Shaping a nanobody against a Rhodocyclales metal-sulfur cluster assembly factor

This site on a metal-sulfur cluster assembly factor from Rhodocyclales poses a mixed chemical problem. A binder must meet a loop that sets an acidic side chain beside hydrophobic ones, along with a neighbouring surface rich in aromatic rings. Every structure and outcome here is a computed prediction, and no binding was measured.

Target sequence: MPLILDLQPPFEADSVYTILRRVIDPEVGVNILDLGLVYAVRSEAKTLHIELTMTSPACPMGDLILDDLRREMDRALPDDCAAEIRLVWSPPWDPSMMSPDSKAHFGWGQAN

Starting nanobody: EVQLVESGGGLVQAGGSLRLSCVASGITIRRSIMAWYRQPPGNERDWVATIILEFTNYADSVKGRFTVSRDNAKNTLYLQMNSLEPEDTATYYCWDHRNNIWGQGTLVTVSS

The predicted pose of the binder on its target:
């Protein structure tokens, strides 16, 4: 499922991608953007609204990933901008949601 | 110290079955991305199968004959190989993505 990206100034896609790549799922060892955990990023006024999922509902690292994402967003965003992160479960994550390079690396290339 | 140790290889006739084991120590494999690779004599290492959580994928050449599984209580990855063919002759390696480590390999020889 492709990431839905709907941004207006001052938010730019490359800046958002850079921040998202800093956040790693520590058990899987892949950043949340390449792992396909970010379903949407939308801006409204000076706020980013991020829809995030986990590799399963039983993921013990969920709170750590959420805290890390909040910390990275707070560090990178201007003082008058904010990020709101919403945990979503539909559709359930699966490996086909990984970036093309990650899918190829792990044996899920093109066919799935 | 982080180690992966493969076992279960040996000589088997075509049509036979073998079950390979990969015992991990120094890491917990429960949520890791892990894979099996094989290196036929005189050839490059080829991807066989990958497991992420409960999701598995296989190279076309082994689909329907090989099954990867993991036993979290024993911290062990398995490769069940059925309907073996002489072309399956290779040294089989397990791999852990998070630590980028390989086992020493276990030799499987399939005679016609």
């Amino acid at each position: 499922m492709p990431l839905i990206l709907d941004l207006q100034p001052p938010f730019e896609a490359d800046s958002v991608y850079t921040i998202l790549r800093r956040v790693i799922d520590p058990e899987v060892g892949v950043n949340i953007l390449d792992l396909g955990l970010v379903y949407a990023v939308r801006s409204e006024a000076k706020t980013l609204h991020i829809e995030l999922t986990m590799t399963s509902p039983a993921c013990p690292m969920g709170d750590l990933i959420l805290d890390d994402l909040r910390r990275e967003m707070d560090r990178a965003l201007p003082d008058d901008c904010a990020a709101e992160i919403r945990l979503v479960w539909s559709p359930p994550w699966d490996p086909s949601m990984m970036s093309p390079d990650s899918k190829a690396h792990f044996g899920w290339g093109q066919a799935n | 110290e982080v180690q992966l140790v493969e076992s279960g290889g040996g000589l088997v006739q075509a049509g036979g079955s073998l079950r390979l084991s990969c015992v991990a120590s120094g890491i917990t494999i429960r949520r890791s991305i892990m894979a099996w690779y094989r290196q036929p004599p005189g050839n490059e290492r080829d991807w066989v199968a990958t497991i992420i959580l409960e999701f598995t994928n296989y190279a076309d050449s082994v689909k329907g004959r090989f099954t990867v599984s993991r036993d979290n209580a024993k911290n062990t990855l398995y490769l069940q190989m059925n309907s073996l063919e002489p072309e399956d002759t290779a040294t089989y390696y397990c791999w852990d993505h998070r630590n980028n480590i390989w086992g020493q390999g276990t030799l499987v020889t399939v005679s016609s």

Residues are numbered sequentially along each chain, without an antibody numbering scheme. Each candidate is built on and compared with the working design, the best so far.

Q: Is predicted binding preserved in the S32G, T56Q candidate?

A: Preserved and improved. In CDR1, Gly32 grazes the target's Val28 as well as Glu27, which serine already brushed. In CDR2, Gln56 barely reaches target Trp108, like threonine before it. Binder Leu53 gains contact with target Trp93. Neither substitution can be credited alone, and both enter the working design.

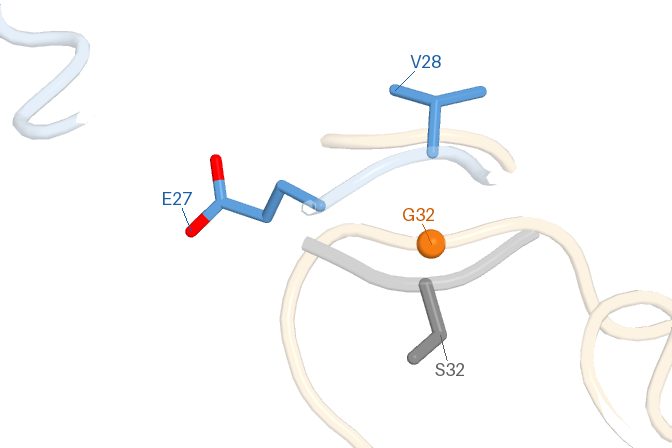
S32G beside target Glu27 and Val28, with the old side chain gray, the new one orange and target residues blue. These views use one predicted model apiece and draw its polar contacts as dashes; some don't hold up in repeat predictions, and the text doesn't count them.

Q: How would predicted binding shift if the binder took on R98E?

A: It would probably not shift. This CDR3 position loses its hydrogen bond to the target's Pro26 backbone, and glutamate finds no lasting partner. Gains elsewhere may compensate: binder Gly32 forms a backbone hydrogen bond with target Glu27, and binder Leu53 settles against Glu27 and Val28. Arg98 stays.

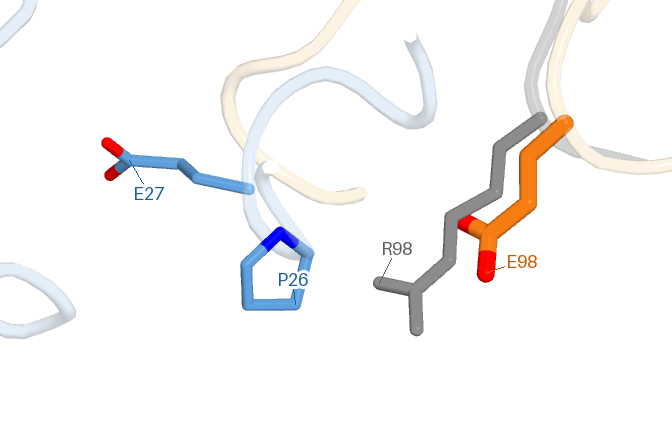
R98E near target Pro26 and Glu27.

Q: Should I prioritize Q56N with W95S?

A: No, predicted binding falls. Binder position 56 still only brushes target Trp108, while serine in CDR3 gives up the contact Trp95 made with target Phe106. The missing aromatic ring is the likelier cause, though the substitutions are not tested separately.

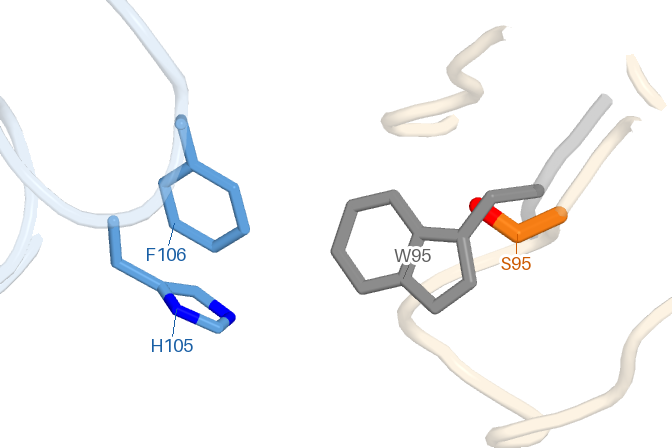
W95S near target His105 and Phe106.

Q: Is predicted binding preserved in the R98I candidate?

A: Yes, and it improves. Isoleucine trades the hydrogen bond to target Pro26 for packing against Val28 and Gly29, and binder His97 also closes onto Gly29. A well-fitted nonpolar side chain seems to suit this uncharged stretch of the loop. R98I joins the working design.

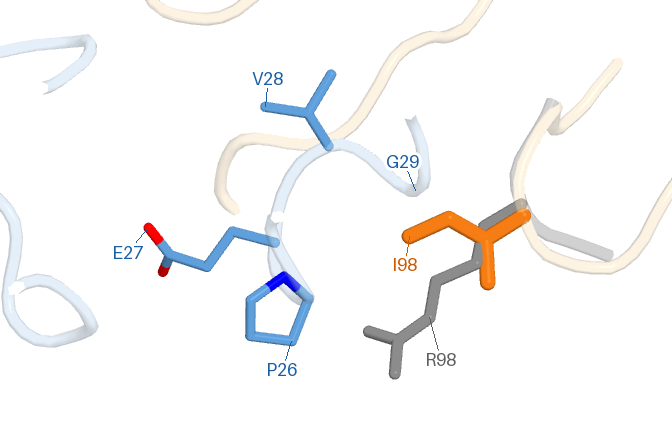
R98I beside the target loop from Pro26 to Gly29.

Q: How would predicted binding shift with I33V?

A: It would likely weaken. Ile33 in CDR1 spans the target's Val28 and Phe106, whereas valine, one carbon smaller, reaches only Phe106. A new contact between binder Trp95 and target His105 apparently does not make up for it.

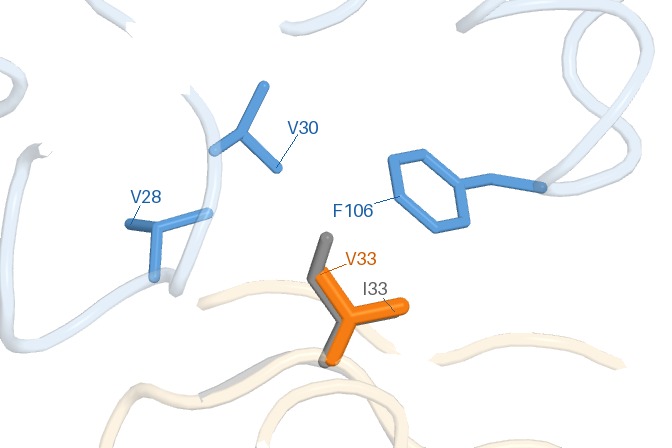
I33V among target Val28, Val30 and Phe106.

Q: Should I prioritize F55N?

A: No, predicted binding falls sharply. The binder's Phe55, in CDR2, lies against target Trp93, Asp94, Pro95 and Trp108. With asparagine, the binder cannot be placed reliably. A small polar amide is probably a poor replacement for a ring on this largely nonpolar surface.

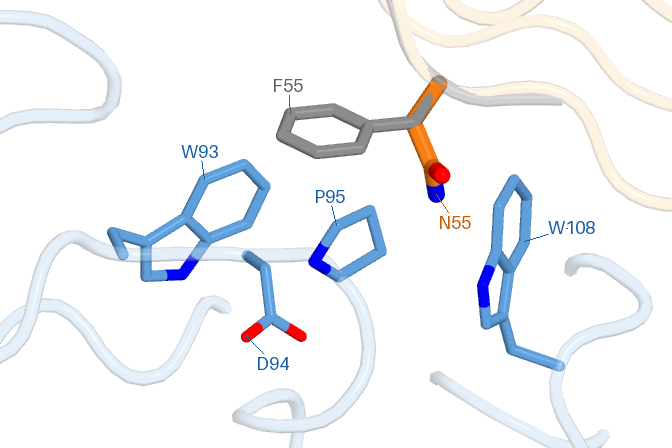
F55N laid onto the earlier design's pose, beside target Trp93, Asp94, Pro95 and Trp108.

Q: Is predicted binding preserved in the R31L candidate?

A: Preserved and improved. Arg31 in CDR1 forms a salt bridge with target Glu27 and a hydrogen bond to target Ser56, whereas leucine merely grazes Glu27. Binder Arg30 now packs against Glu27 and takes up the salt bridge, and binder Ile29 meets target Pro26, although binder Leu53 leaves target Trp93. The benefit plausibly comes from this resettling of CDR1. R31L is carried forward.

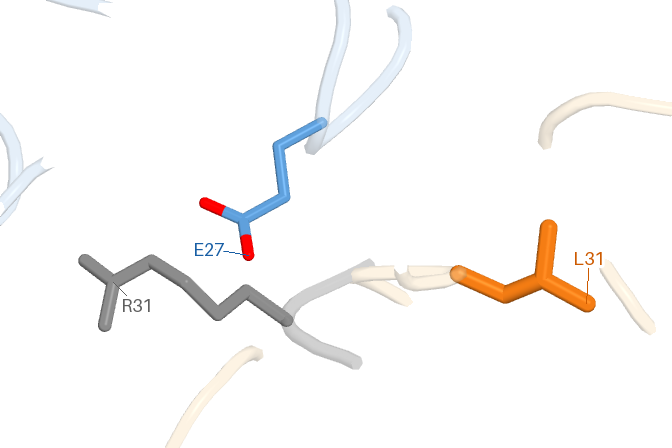
R31L near target Glu27, with the old binder laid onto the new pose.

Q: How would predicted binding shift with L31V?

A: It would likely weaken. Valine sits closer against target Glu27 than leucine does, but binder Arg30 loses its packing on that residue and binder Gly32 its backbone hydrogen bond. Binder Ile29 also leaves target Pro26. Branching next to the backbone may disturb the arrangement of CDR1.

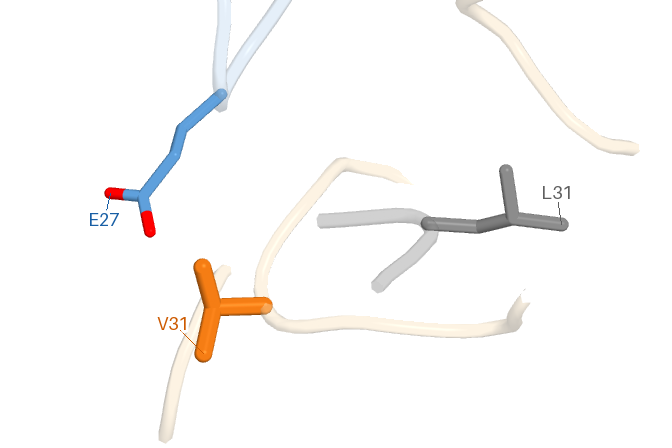
L31V near target Glu27, with the old binder laid onto the new pose.

Q: Should I prioritize L53F?

A: No, predicted binding drops steeply. In CDR2, phenylalanine touches the same target residues as leucine: Glu27, Val28 and Thr55. However, binder Ile29 and His97 lose their packing on target Pro26 and Gly29, respectively. The ring may be too bulky, though the contacts hardly explain so large a drop.

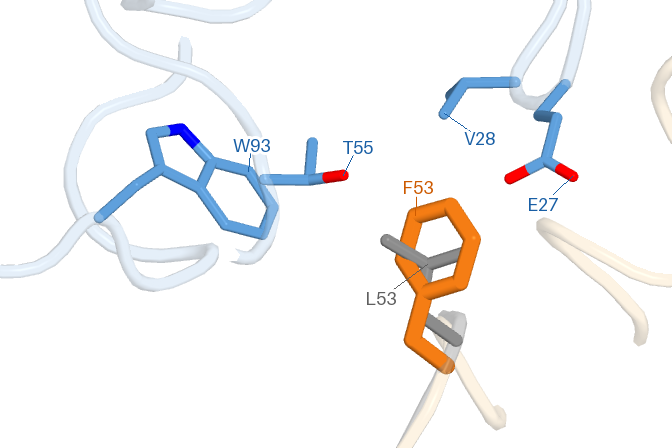
L53F among target Glu27, Val28, Thr55 and Trp93.

Q: Is predicted binding preserved in the G32P, F55Y candidate?

A: No, it is reduced. Proline rests against target Glu27 and Val28 but, lacking an amide hydrogen, cannot donate a backbone hydrogen bond, and Gly32's bond to Glu27 disappears. Tyrosine swaps packing on target Trp93 for a hydrogen bond to its backbone. Binder His97 gains target Val30 but loses packing on Gly29, and binder Ile29 and Arg30 also lose packing. Either substitution could be responsible.

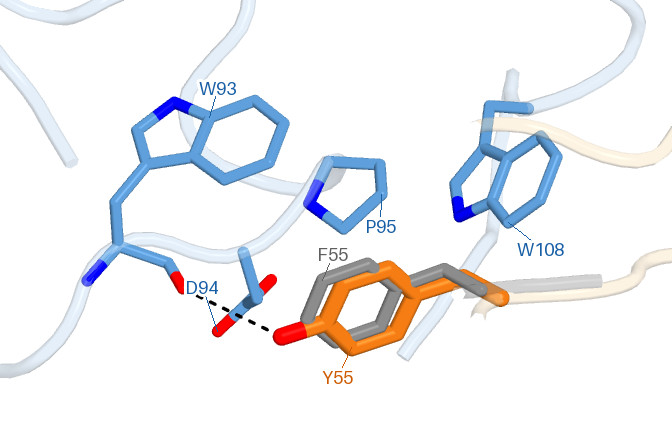
F55Y beside target Trp93, Asp94, Pro95 and Trp108.

Q: How would predicted binding shift with F55M?

A: It would likely weaken greatly. The contacts of binder Phe55 give way to a complex with no dependable arrangement. Methionine is nonpolar but flexible, which suggests that the target's Trp93, Pro95 and Trp108 need a flat ring as well as hydrophobicity.

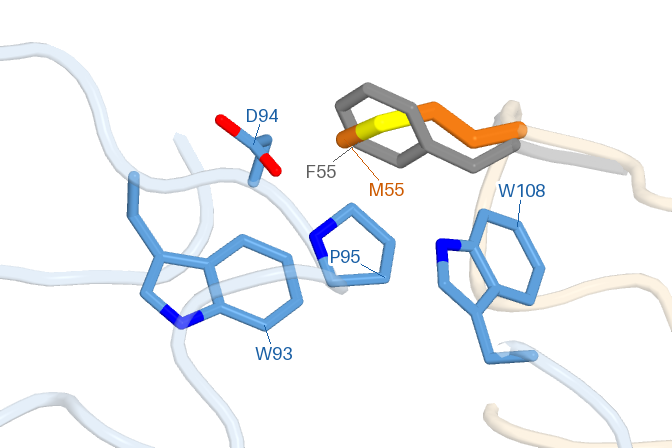
F55M near target Trp93, Asp94, Pro95 and Trp108.

Q: Should I prioritize W95Y with I98F?

A: No, predicted binding falls sharply. Tyrosine fails to keep tryptophan's hold on target Phe106, while phenylalanine touches target Val28 and Gly29 as isoleucine did. The binder shifts, breaking its Ile29 contact with target Pro26 and its Arg30 salt bridge with target Glu27. The blame cannot be divided between the substitutions.

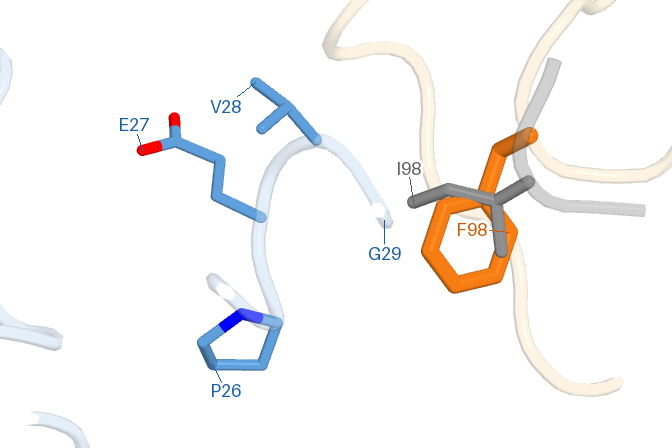
I98F beside the target loop from Pro26 to Gly29.

Q: Is predicted binding preserved in the I98R candidate?

A: No, it is reduced. Arginine restores the hydrogen bond to target Pro26 but gives up packing on Val28 and Gly29. This reversal supports the idea that close packing is worth more here than that bond.

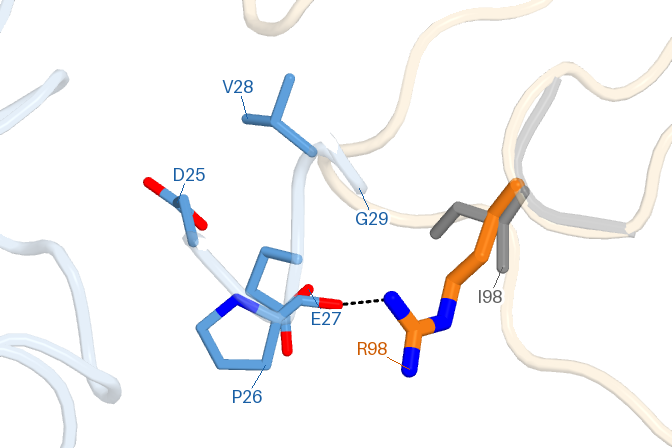
I98R beside the target loop from Asp25 to Gly29.

Q: How would predicted binding shift with F55W?

A: It would probably not shift. Tryptophan covers target Trp93, Asp94, Pro95 and Trp108 just as phenylalanine does. This fits the need for an aromatic face, with no evident reward for a larger one. The binder keeps Phe55.

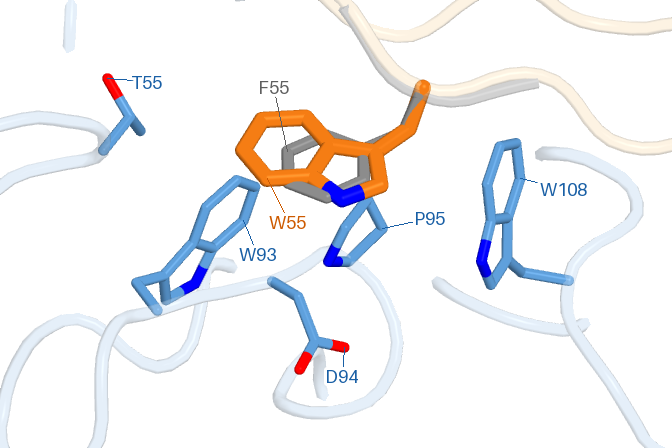
F55W among target Thr55, Trp93, Asp94, Pro95 and Trp108.

Q: Should I prioritize I98L?

A: No, predicted binding falls. Leucine only skims target Pro26 and Gly29, where isoleucine packed against Val28 and Gly29. Binder Ile29 and Leu53 also lose target Pro26 and Val28, respectively. Since these side chains are isomers, the branch position probably matters.

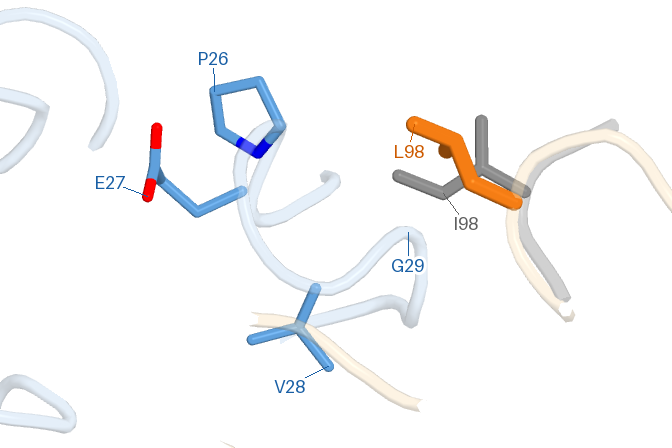
I98L beside the target loop from Pro26 to Gly29.

Q: Is predicted binding preserved in the L53V candidate?

A: No, it is reduced. Valine keeps target Thr55 but no longer reaches Glu27 or Val28. Binder Leu31 moves against target Glu27, while binder Ile29 leaves target Pro26. With phenylalanine also disfavored, this space seems sized for leucine.

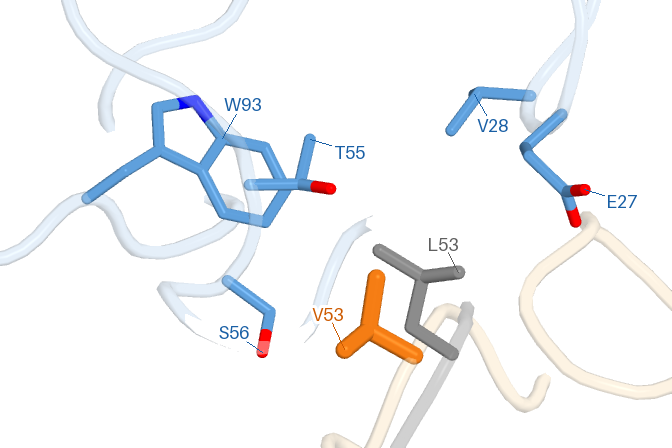
L53V among target Glu27, Val28, Thr55, Ser56 and Trp93.

Q: How would predicted binding shift with I33L and F55M?

A: It would likely weaken greatly. Leucine retains isoleucine's contacts with target Val28 and Phe106, but methionine holds only Trp93 and Pro95, losing Asp94 and Trp108. Binder Ile52 and Ile29 also lose target Met98 and Pro26, respectively. F55M alone is already costly, so little can be concluded about I33L.

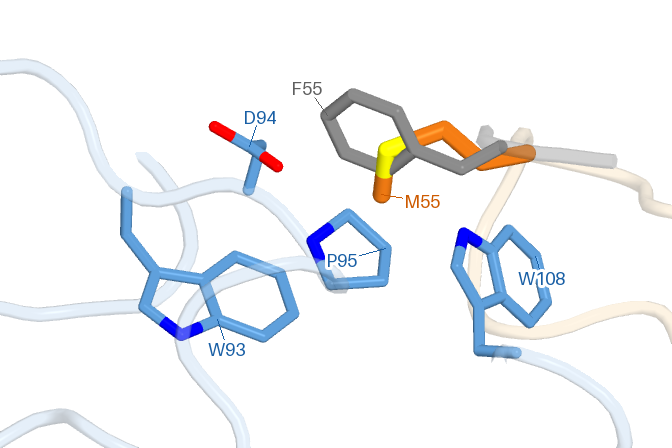
F55M beside target Trp93, Asp94, Pro95 and Trp108.

The best design overall carries R31L, S32G, T56Q and R98I. It is predicted to bind far better than the starting nanobody, and its interface is modelled with confidence.

Final nanobody: EVQLVESGGGLVQAGGSLRLSCVASGITIRLGIMAWYRQPPGNERDWVATIILEFQNYADSVKGRFTVSRDNAKNTLYLQMNSLEPEDTATYYCWDHINNIWGQGTLVTVSS

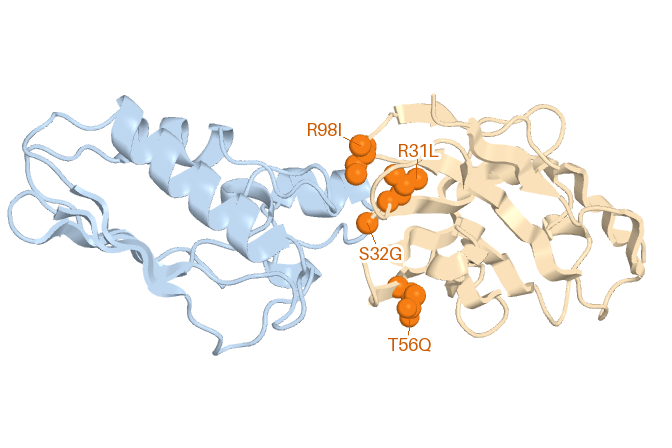
The final complex, with the target pale blue, the binder pale orange and side chains that differ from the start as orange spheres.

On the target's aromatic surface, the predictions favor phenylalanine or tryptophan at binder position 55, against Trp93, Pro95 and Trp108. They also appear to favor the binder's Trp95 against target Phe106, although it is only replaced alongside other substitutions. Binder Thr50 and Asn57 add hydrogen bonds to the backbone of target Phe106 and Gly107, but their importance is untested.

Along the target loop from Pro26 to Gly29, the predictions favor closely fitted aliphatic side chains: the binder's Ile33, Leu53 and Ile98. Leucine is preferred at binder position 31, in an arrangement where the binder's Arg30 pairs with target Glu27 and its Gly32 bonds to that residue's backbone. The predictions disfavor asparagine or methionine at binder position 55, valine at 31, 33 or 53, phenylalanine at 53, and leucine or arginine at 98.